The target is a DUF4936 domain-containing protein from Polynucleobacter: MNLYVYYKFLVDELPGVSSVVQRVQEQLAKEFPGLEFDLLKRPNKDDAGRETWMEIYILSDAVLPQFRLRLDQLALEEGLPHPRLNELFVPIDS

The starting antibody Fv, with heavy (HC) and light (LC) chains each numbered sequentially: VH: QVQLVQSGAEVKKPGASVKVSCKASGYTFTKSFINWVRQAPGQGLEWMGEIVPYNGKTYYDEKFQGRVTMTRDTSISTAYMELSRLRSDDTAVYYCARSYYSPDELFAYWGQGTTVTVSS VL: DIQMTQSPSFLSASVGDRVTITCRASQSLFNGLAWYQQKPEKAPKRLIYKASTLQSGVPSRFSGSGSGTEFTLTISSLQPEDFATYYCQQLLGIPYTFGQGTKLEIK

The predicted pose of the binder on its target:
Amino acid sequence: MNLYVYYKFLVDELPGVSSVVQRVQEQLAKEFPGLEFDLLKRPNKDDAGRETWMEIYILSDAVLPQFRLRLDQLALEEGLPHPRLNELFVPIDS
Amino acid sequence: QVQLVQSGAEVKKPGASVKVSCKASGYTFTKSFINWVRQAPGQGLEWMGEIVPYNGKTYYDEKFQGRVTMTRDTSISTAYMELSRLRSDDTAVYYCARSYYSPDELFAYWGQGTTVTVSS
Amino acid sequence: DIQMTQSPSFLSASVGDRVTITCRASQSLFNGLAWYQQKPEKAPKRLIYKASTLQSGVPSRFSGSGSGTEFTLTISSLQPEDFATYYCQQLLGIPYTFGQGTKLEIK
């Protein structure tokens, strides 16, 4: 199961947020063994000066509900950007 | 079940302030966000701002910056919106609505609305 | 701010008709769009979220489609209780902008 989480925000209003997201991802990896993750962004800002970031998570279907709750809890505690849109993908052969 | 119950209708004169309350029940108040949306008579919906009850952080639409103050009291699961220096075009129904991070939790629940009338 | 343009602003239709309401965004929303129904003197009721996901308890005659910048709400067979005002809302980022509304009235 591949979870893609994406959001737009003004990076200048949240300095250091990349380090915060990476810390959240590392904590989730400790709590969910076998979690694969990444943090990406679009190369260009939009007309309003906002960046678009994407968090990528690869994990089993069985833990996905608990993972989503935990991710939202850590995002709340750290004051991460919101809203957070998401999409689920599966490998082509599944 | 999730409920948002707002305070009753208000009649104000221009230049006054109004404070509307929104009491939440049926969920953990600090694990959600509260938005305020208004609607003037015969008009569309207008987003005013959002408060994060967990830490009290607020986000205001630029149109209301300097006149609106959003607060909360976590001990009674209640959010507040105060609008100052009222004008006749602030006459509207004011709604609170719940949001959070997940798309299924964005604006799924609304308060009943509070009518604020500003007249000379 | 993300501009939301709804069309039509006013729609007259008969019970049993298929109606379509369109919402256009000034930038890509991905699936960050919701549809609301509002009856007089009532709070808006969410019908659709994530562009196409039907809210629990909403009749299946309602459907949403689209992605990116253009989205539609469809009512496949209009019922008497469906005469109301309909709004779209972008949920990509604050401020959460609404379309101007579409008033659906009985012909």

All structures and binding outcomes here are computed predictions, and none has been measured.

## Variant 1

Q: Does HC Y100R, in CDR-H3, strengthen binding to the target?

A: No, predicted binding gets much weaker, so the starting design remains the current lead. HC Tyr100 rests against target Asp72. Arginine could in principle pair with that carboxylate, but it finds no stable contact, and neighbouring HC Tyr101 loses its backbone hydrogen bond with target Arg84. A ring seems more useful here than an opposite charge.

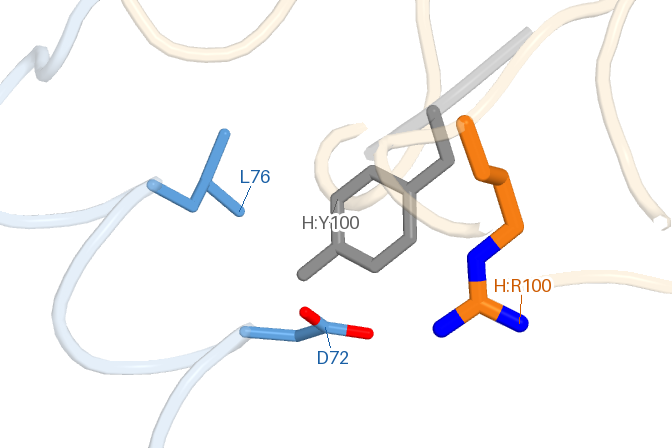
HC Y100R near target Asp72 and Leu76, with the old side chain gray, the new one orange and target residues blue. The close-ups each come from a single predicted structure, whose polar contacts are dashed; the text goes by what most predictions agree on, which may be fewer bonds.

## Variant 2

Q: Could you tell me whether LC Y96F, in CDR-L3, is likely to hurt the interaction?

A: No, the predicted interaction stays about the same. Either ring lies against target Pro83, suggesting that the hydroxyl adds little. The current lead keeps tyrosine.

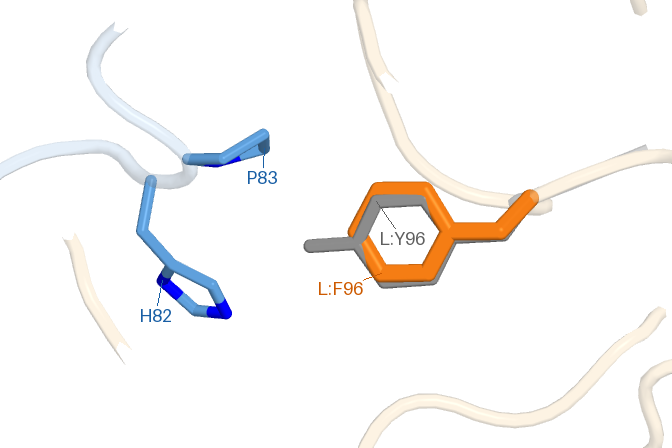
LC Y96F beside target His82 and Pro83.

## Variant 3

Q: Does LC Y96W retain, exceed or fall short of the current lead's binding?

A: It is predicted to fall far short. Tryptophan still meets target Pro83, while LC Asn31 gains a hydrogen bond to target Glu87 and HC Tyr101 loses contact with target Asp72. These shifts hardly explain the drop, though the larger ring may fit poorly.

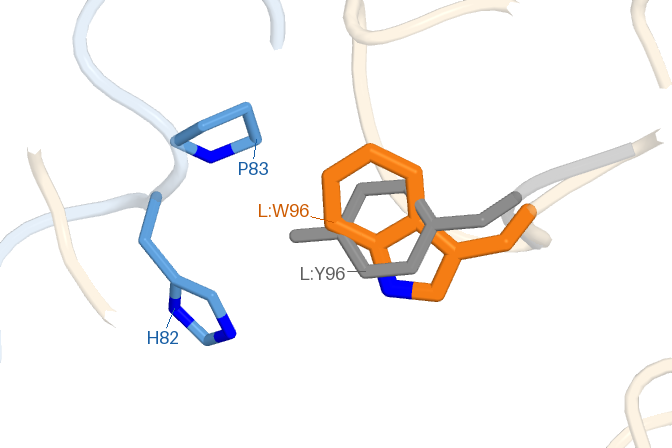
LC Y96W beside target His82 and Pro83.

## Variant 4

Q: Would you keep HC F33V, in CDR-H1, or drop it?

A: Drop it; modelled binding suffers badly. HC Phe33 spans target Leu76 and His82, which valine is probably too short to do. The variant cannot be placed reliably, so its contacts are unknown.

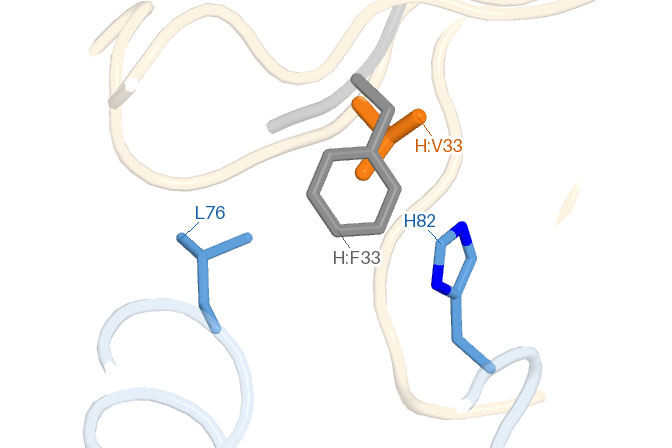
HC F33V with target Leu76 and His82.

## Variant 5

Q: Do HC K31Q and E50Y make this binder stickier?

A: No, it is predicted to be less sticky. HC position 31, in CDR-H1, only grazes target Gln73 and Leu76 either way. In CDR-H2, tyrosine keeps HC Glu50's contact with target His82 but loses the hydrogen bond, and HC Tyr59 leaves that histidine. Disturbing this site may be the cost, but the substitutions are not tested separately.

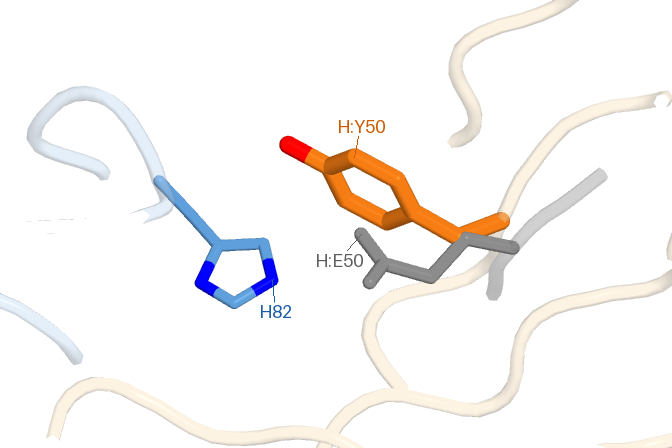
HC E50Y beside target His82.

## Variant 6

Q: Does HC F33P strengthen binding?

A: No, computed binding is far weaker, and no trustworthy arrangement of the complex emerges. Proline removes the ring that meets target Leu76 and His82, and may also distort the binder's backbone.

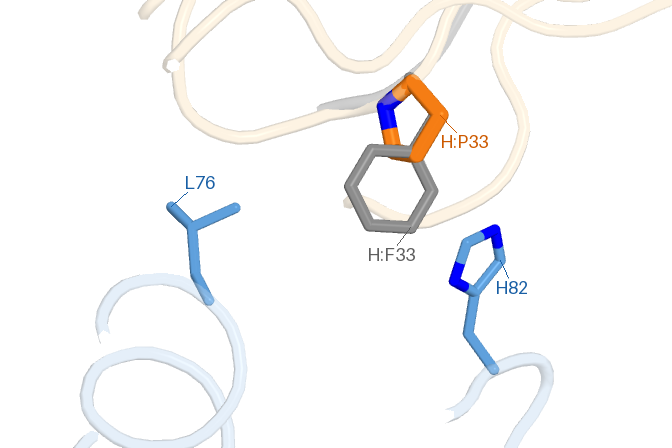
HC F33P laid onto the earlier design's pose, with target Leu76 and His82.

## Variant 7

Q: Are HC T30V and Y59S likely to hurt the interaction?

A: No, it is expected to stay about the same, and the current lead stands. HC position 30, in CDR-H1, merely brushes target Leu76 with either side chain. In CDR-H2, serine gives up HC Tyr59's contact with target His82, which appears dispensable, at least in this pairing.

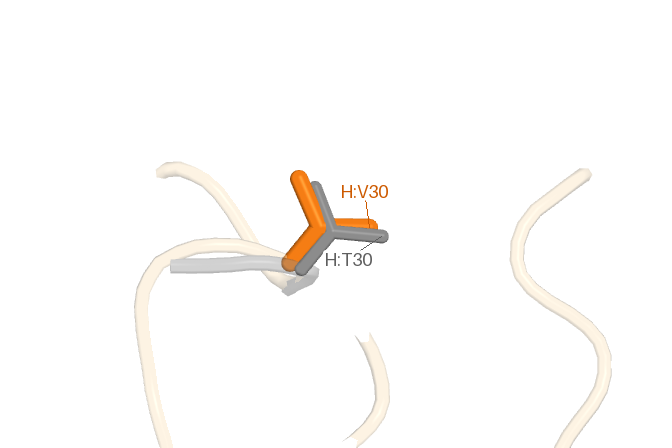
HC T30V, with no target residue close enough to draw.

## Variant 8

Q: Does HC Y100F match, exceed or fall short of the current lead?

A: It exceeds it in predicted binding and is carried forward. Phenylalanine keeps the contact with target Asp72 and adds target Leu76, whose nonpolar side chain plausibly suits a ring without a hydroxyl. Elsewhere, LC Phe30 reaches target Leu85, and LC Lys50 gains a hydrogen bond to target Asn86.

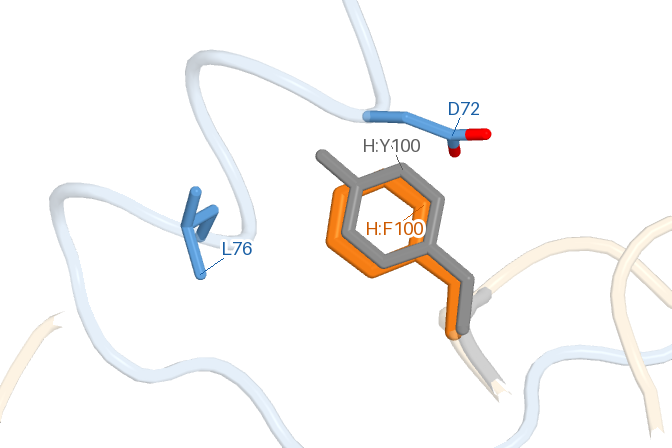
HC Y100F near target Asp72 and Leu76.

## Variant 9

Q: Would you keep or drop LC L29I with F30G, both in CDR-L1?

A: Drop them; predicted binding suffers. LC position 29 stays at the fringe of the interface. LC Phe30, however, covers target Tyr6, Lys8, Arg42 and Leu85, whereas glycine only skims the tyrosine. Losing that ring is the likelier cause, although neither substitution is isolated.

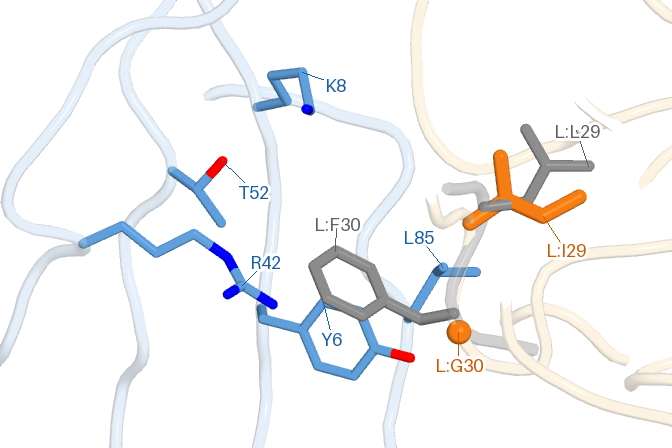
LC F30G and L29I with target Tyr6, Lys8, Arg42, Thr52 and Leu85.

## Variant 10

Q: Does HC S102F, in CDR-H3, make the binder stickier?

A: Yes, it is modelled as stickier and becomes the current lead. Serine offers a hydrogen bond to target Asp72. Phenylalanine instead nestles among target Arg68, Leu71 and Asp72 on the helix, Val5 and Asn86 on strands, and Arg84 in a loop. HC Asp104 and Glu105 also gain salt bridges to target Arg68. Filling this space apparently outweighs the lost hydrogen bond.

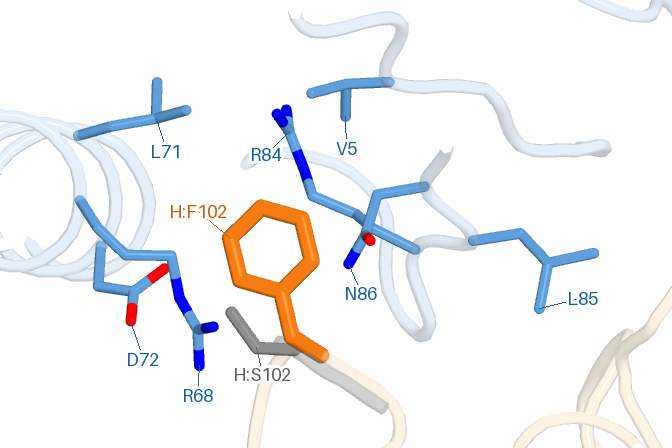
HC S102F among target Val5, Arg68, Leu71, Asp72, Arg84, Leu85 and Asn86.

## Variant 11

Q: Does HC D104E, also in CDR-H3, strengthen binding?

A: No, predicted binding gets weaker. The longer glutamate preserves the salt bridge to target Arg68 and even adds a hydrogen bond to target Asn86, so the contacts do not explain the loss.

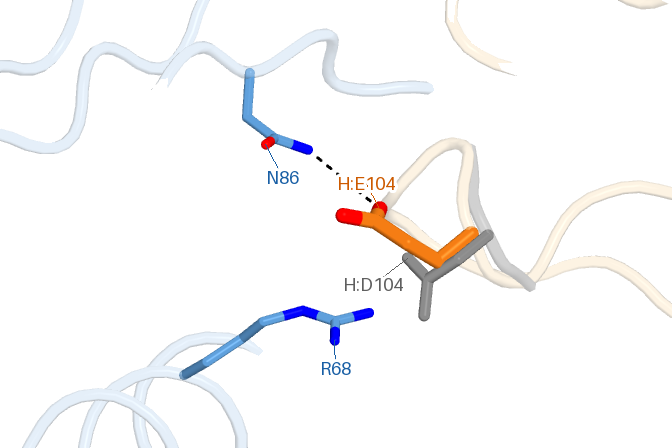
HC D104E near target Arg68 and Asn86.

## Variant 12

Q: Would you expect HC F33Y to hurt the interaction?

A: Yes, it is predicted to hurt greatly, leaving the binder's placement uncertain. Tyrosine adds only a hydroxyl to the ring facing target Leu76 and His82. With valine and proline also faring poorly, this site seems to need both phenylalanine's shape and its nonpolar tip.

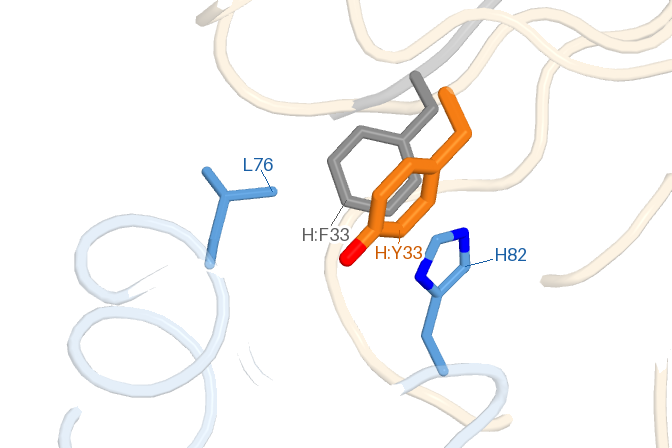
HC F33Y with target Leu76 and His82.

## Variant 13

Q: Does HC F102Y retain, exceed or fall short of the current lead's binding?

A: Its computed binding falls far short, with no dependable structure to inspect. HC Phe102 sits among residues that include target Val5 and Leu71, where a hydroxyl on the ring's tip might lack room or a hydrogen-bond partner.

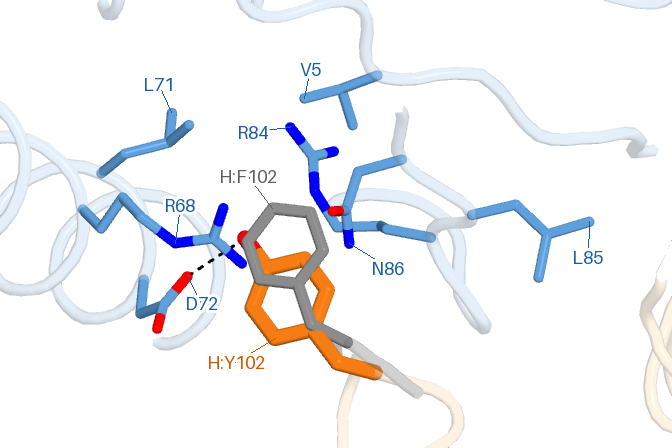
HC F102Y among target Val5, Arg68, Leu71, Asp72, Arg84, Leu85 and Asn86.

## Variant 14

Q: Would you keep or drop LC G93L with P95S, both in CDR-L3?

A: Keep them; predicted binding improves, making this the current lead. LC Gly93 scarcely reaches target Pro83, whereas leucine leans on target Lys8 and Arg50, perhaps along their hydrocarbon stems. LC position 95 makes no lasting contact either way, but removing proline could reshape the loop, so the credit belongs to the pair.

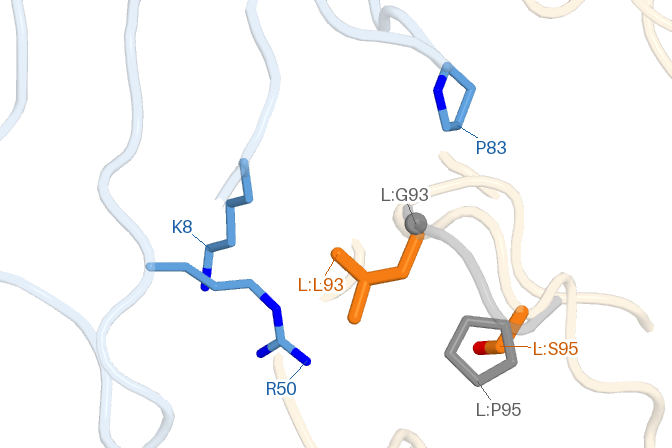
LC G93L and P95S with target Lys8, Arg50 and Pro83.

## Variant 15

Q: Do HC Y101I and LC F30P make the binder stickier?

A: No, it is predicted to be far less sticky. In CDR-H3, isoleucine keeps the backbone bond with target Arg84 but loses tyrosine's contact with target Pro81 and its hydrogen bonds to the backbone of target Ala75 and Leu76. LC Pro30 holds target Tyr6 but releases Arg42 and Leu85. The salt bridge from HC Glu105 to target Arg68 also disappears. Either substitution, or both, could be responsible.

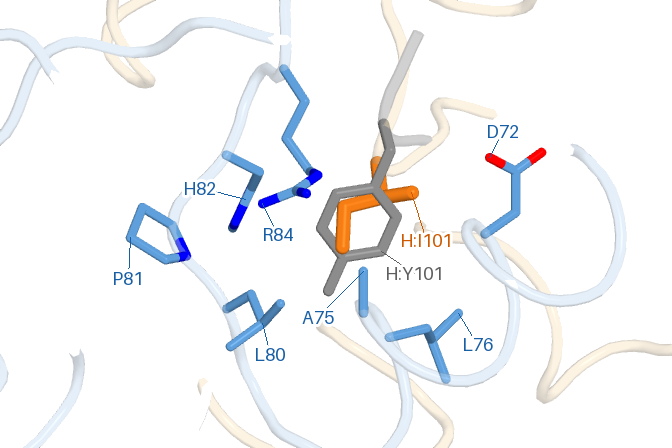
HC Y101I with target Asp72, Ala75, Leu76, Leu80, Pro81, His82 and Arg84.

## Variant 16

Q: Do HC E50D and D104G strengthen binding?

A: No, modelled binding gets much weaker. The shorter HC Asp50 still hydrogen-bonds to target His82, but glycine forfeits HC Asp104's salt bridge to target Arg68. HC Phe33 also leaves target Leu76, and HC Phe102 leaves target Arg84. Shorter reach, lost charge and a looser loop could each contribute.

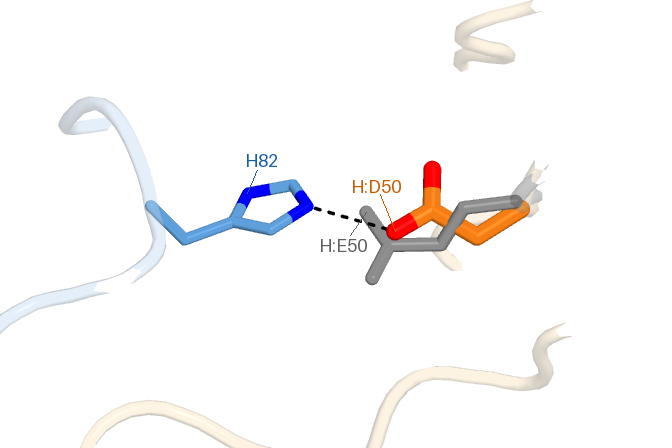
HC E50D beside target His82.

## What the target wants

The best design overall is variant 14, which carries HC Y100F and S102F with LC G93L and P95S and is predicted to bind far better than the start.

Its sequence: VH: QVQLVQSGAEVKKPGASVKVSCKASGYTFTKSFINWVRQAPGQGLEWMGEIVPYNGKTYYDEKFQGRVTMTRDTSISTAYMELSRLRSDDTAVYYCARSFYFPDELFAYWGQGTTVTVSS VL: DIQMTQSPSFLSASVGDRVTITCRASQSLFNGLAWYQQKPEKAPKRLIYKASTLQSGVPSRFSGSGSGTEFTLTISSLQPEDFATYYCQQLLLISYTFGQGTKLEIK

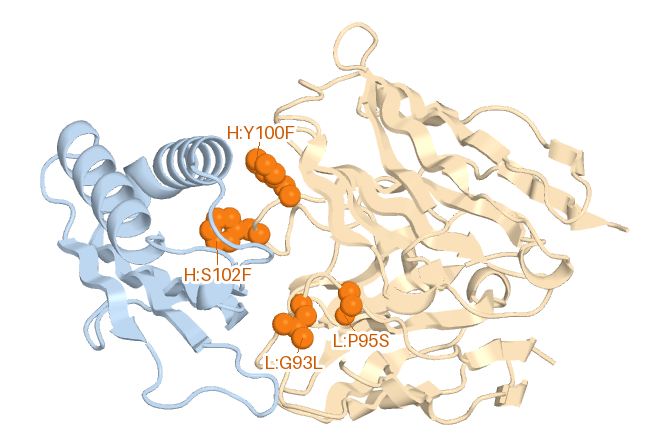
The final complex, with the target pale blue, the binder pale orange and side chains that differ from the start as orange spheres.

The predictions favor an aromatic CDR-H3: HC Phe100 against target Asp72 and Leu76, HC Phe102 between the target's helix and strands, and probably HC Tyr101 bonding to the target's backbone. Nearby acidic side chains pair with target Arg68, with aspartate preferred over glutamate at HC position 104. Around target His82, the predictions favor HC Phe33 and, less certainly, HC Glu50.

On the light chain, they favor tyrosine or phenylalanine at position 96, against target Pro83. Paired substitutions also suggest large nonpolar side chains at LC positions 30 and 93.

They argue against arginine at HC position 100, tryptophan at LC position 96, and valine or proline at HC position 33. They also warn against treating phenylalanine and tyrosine as interchangeable: the hydroxyl makes little difference at LC position 96, is better removed at HC position 100, and is strongly disfavored at HC positions 33 and 102.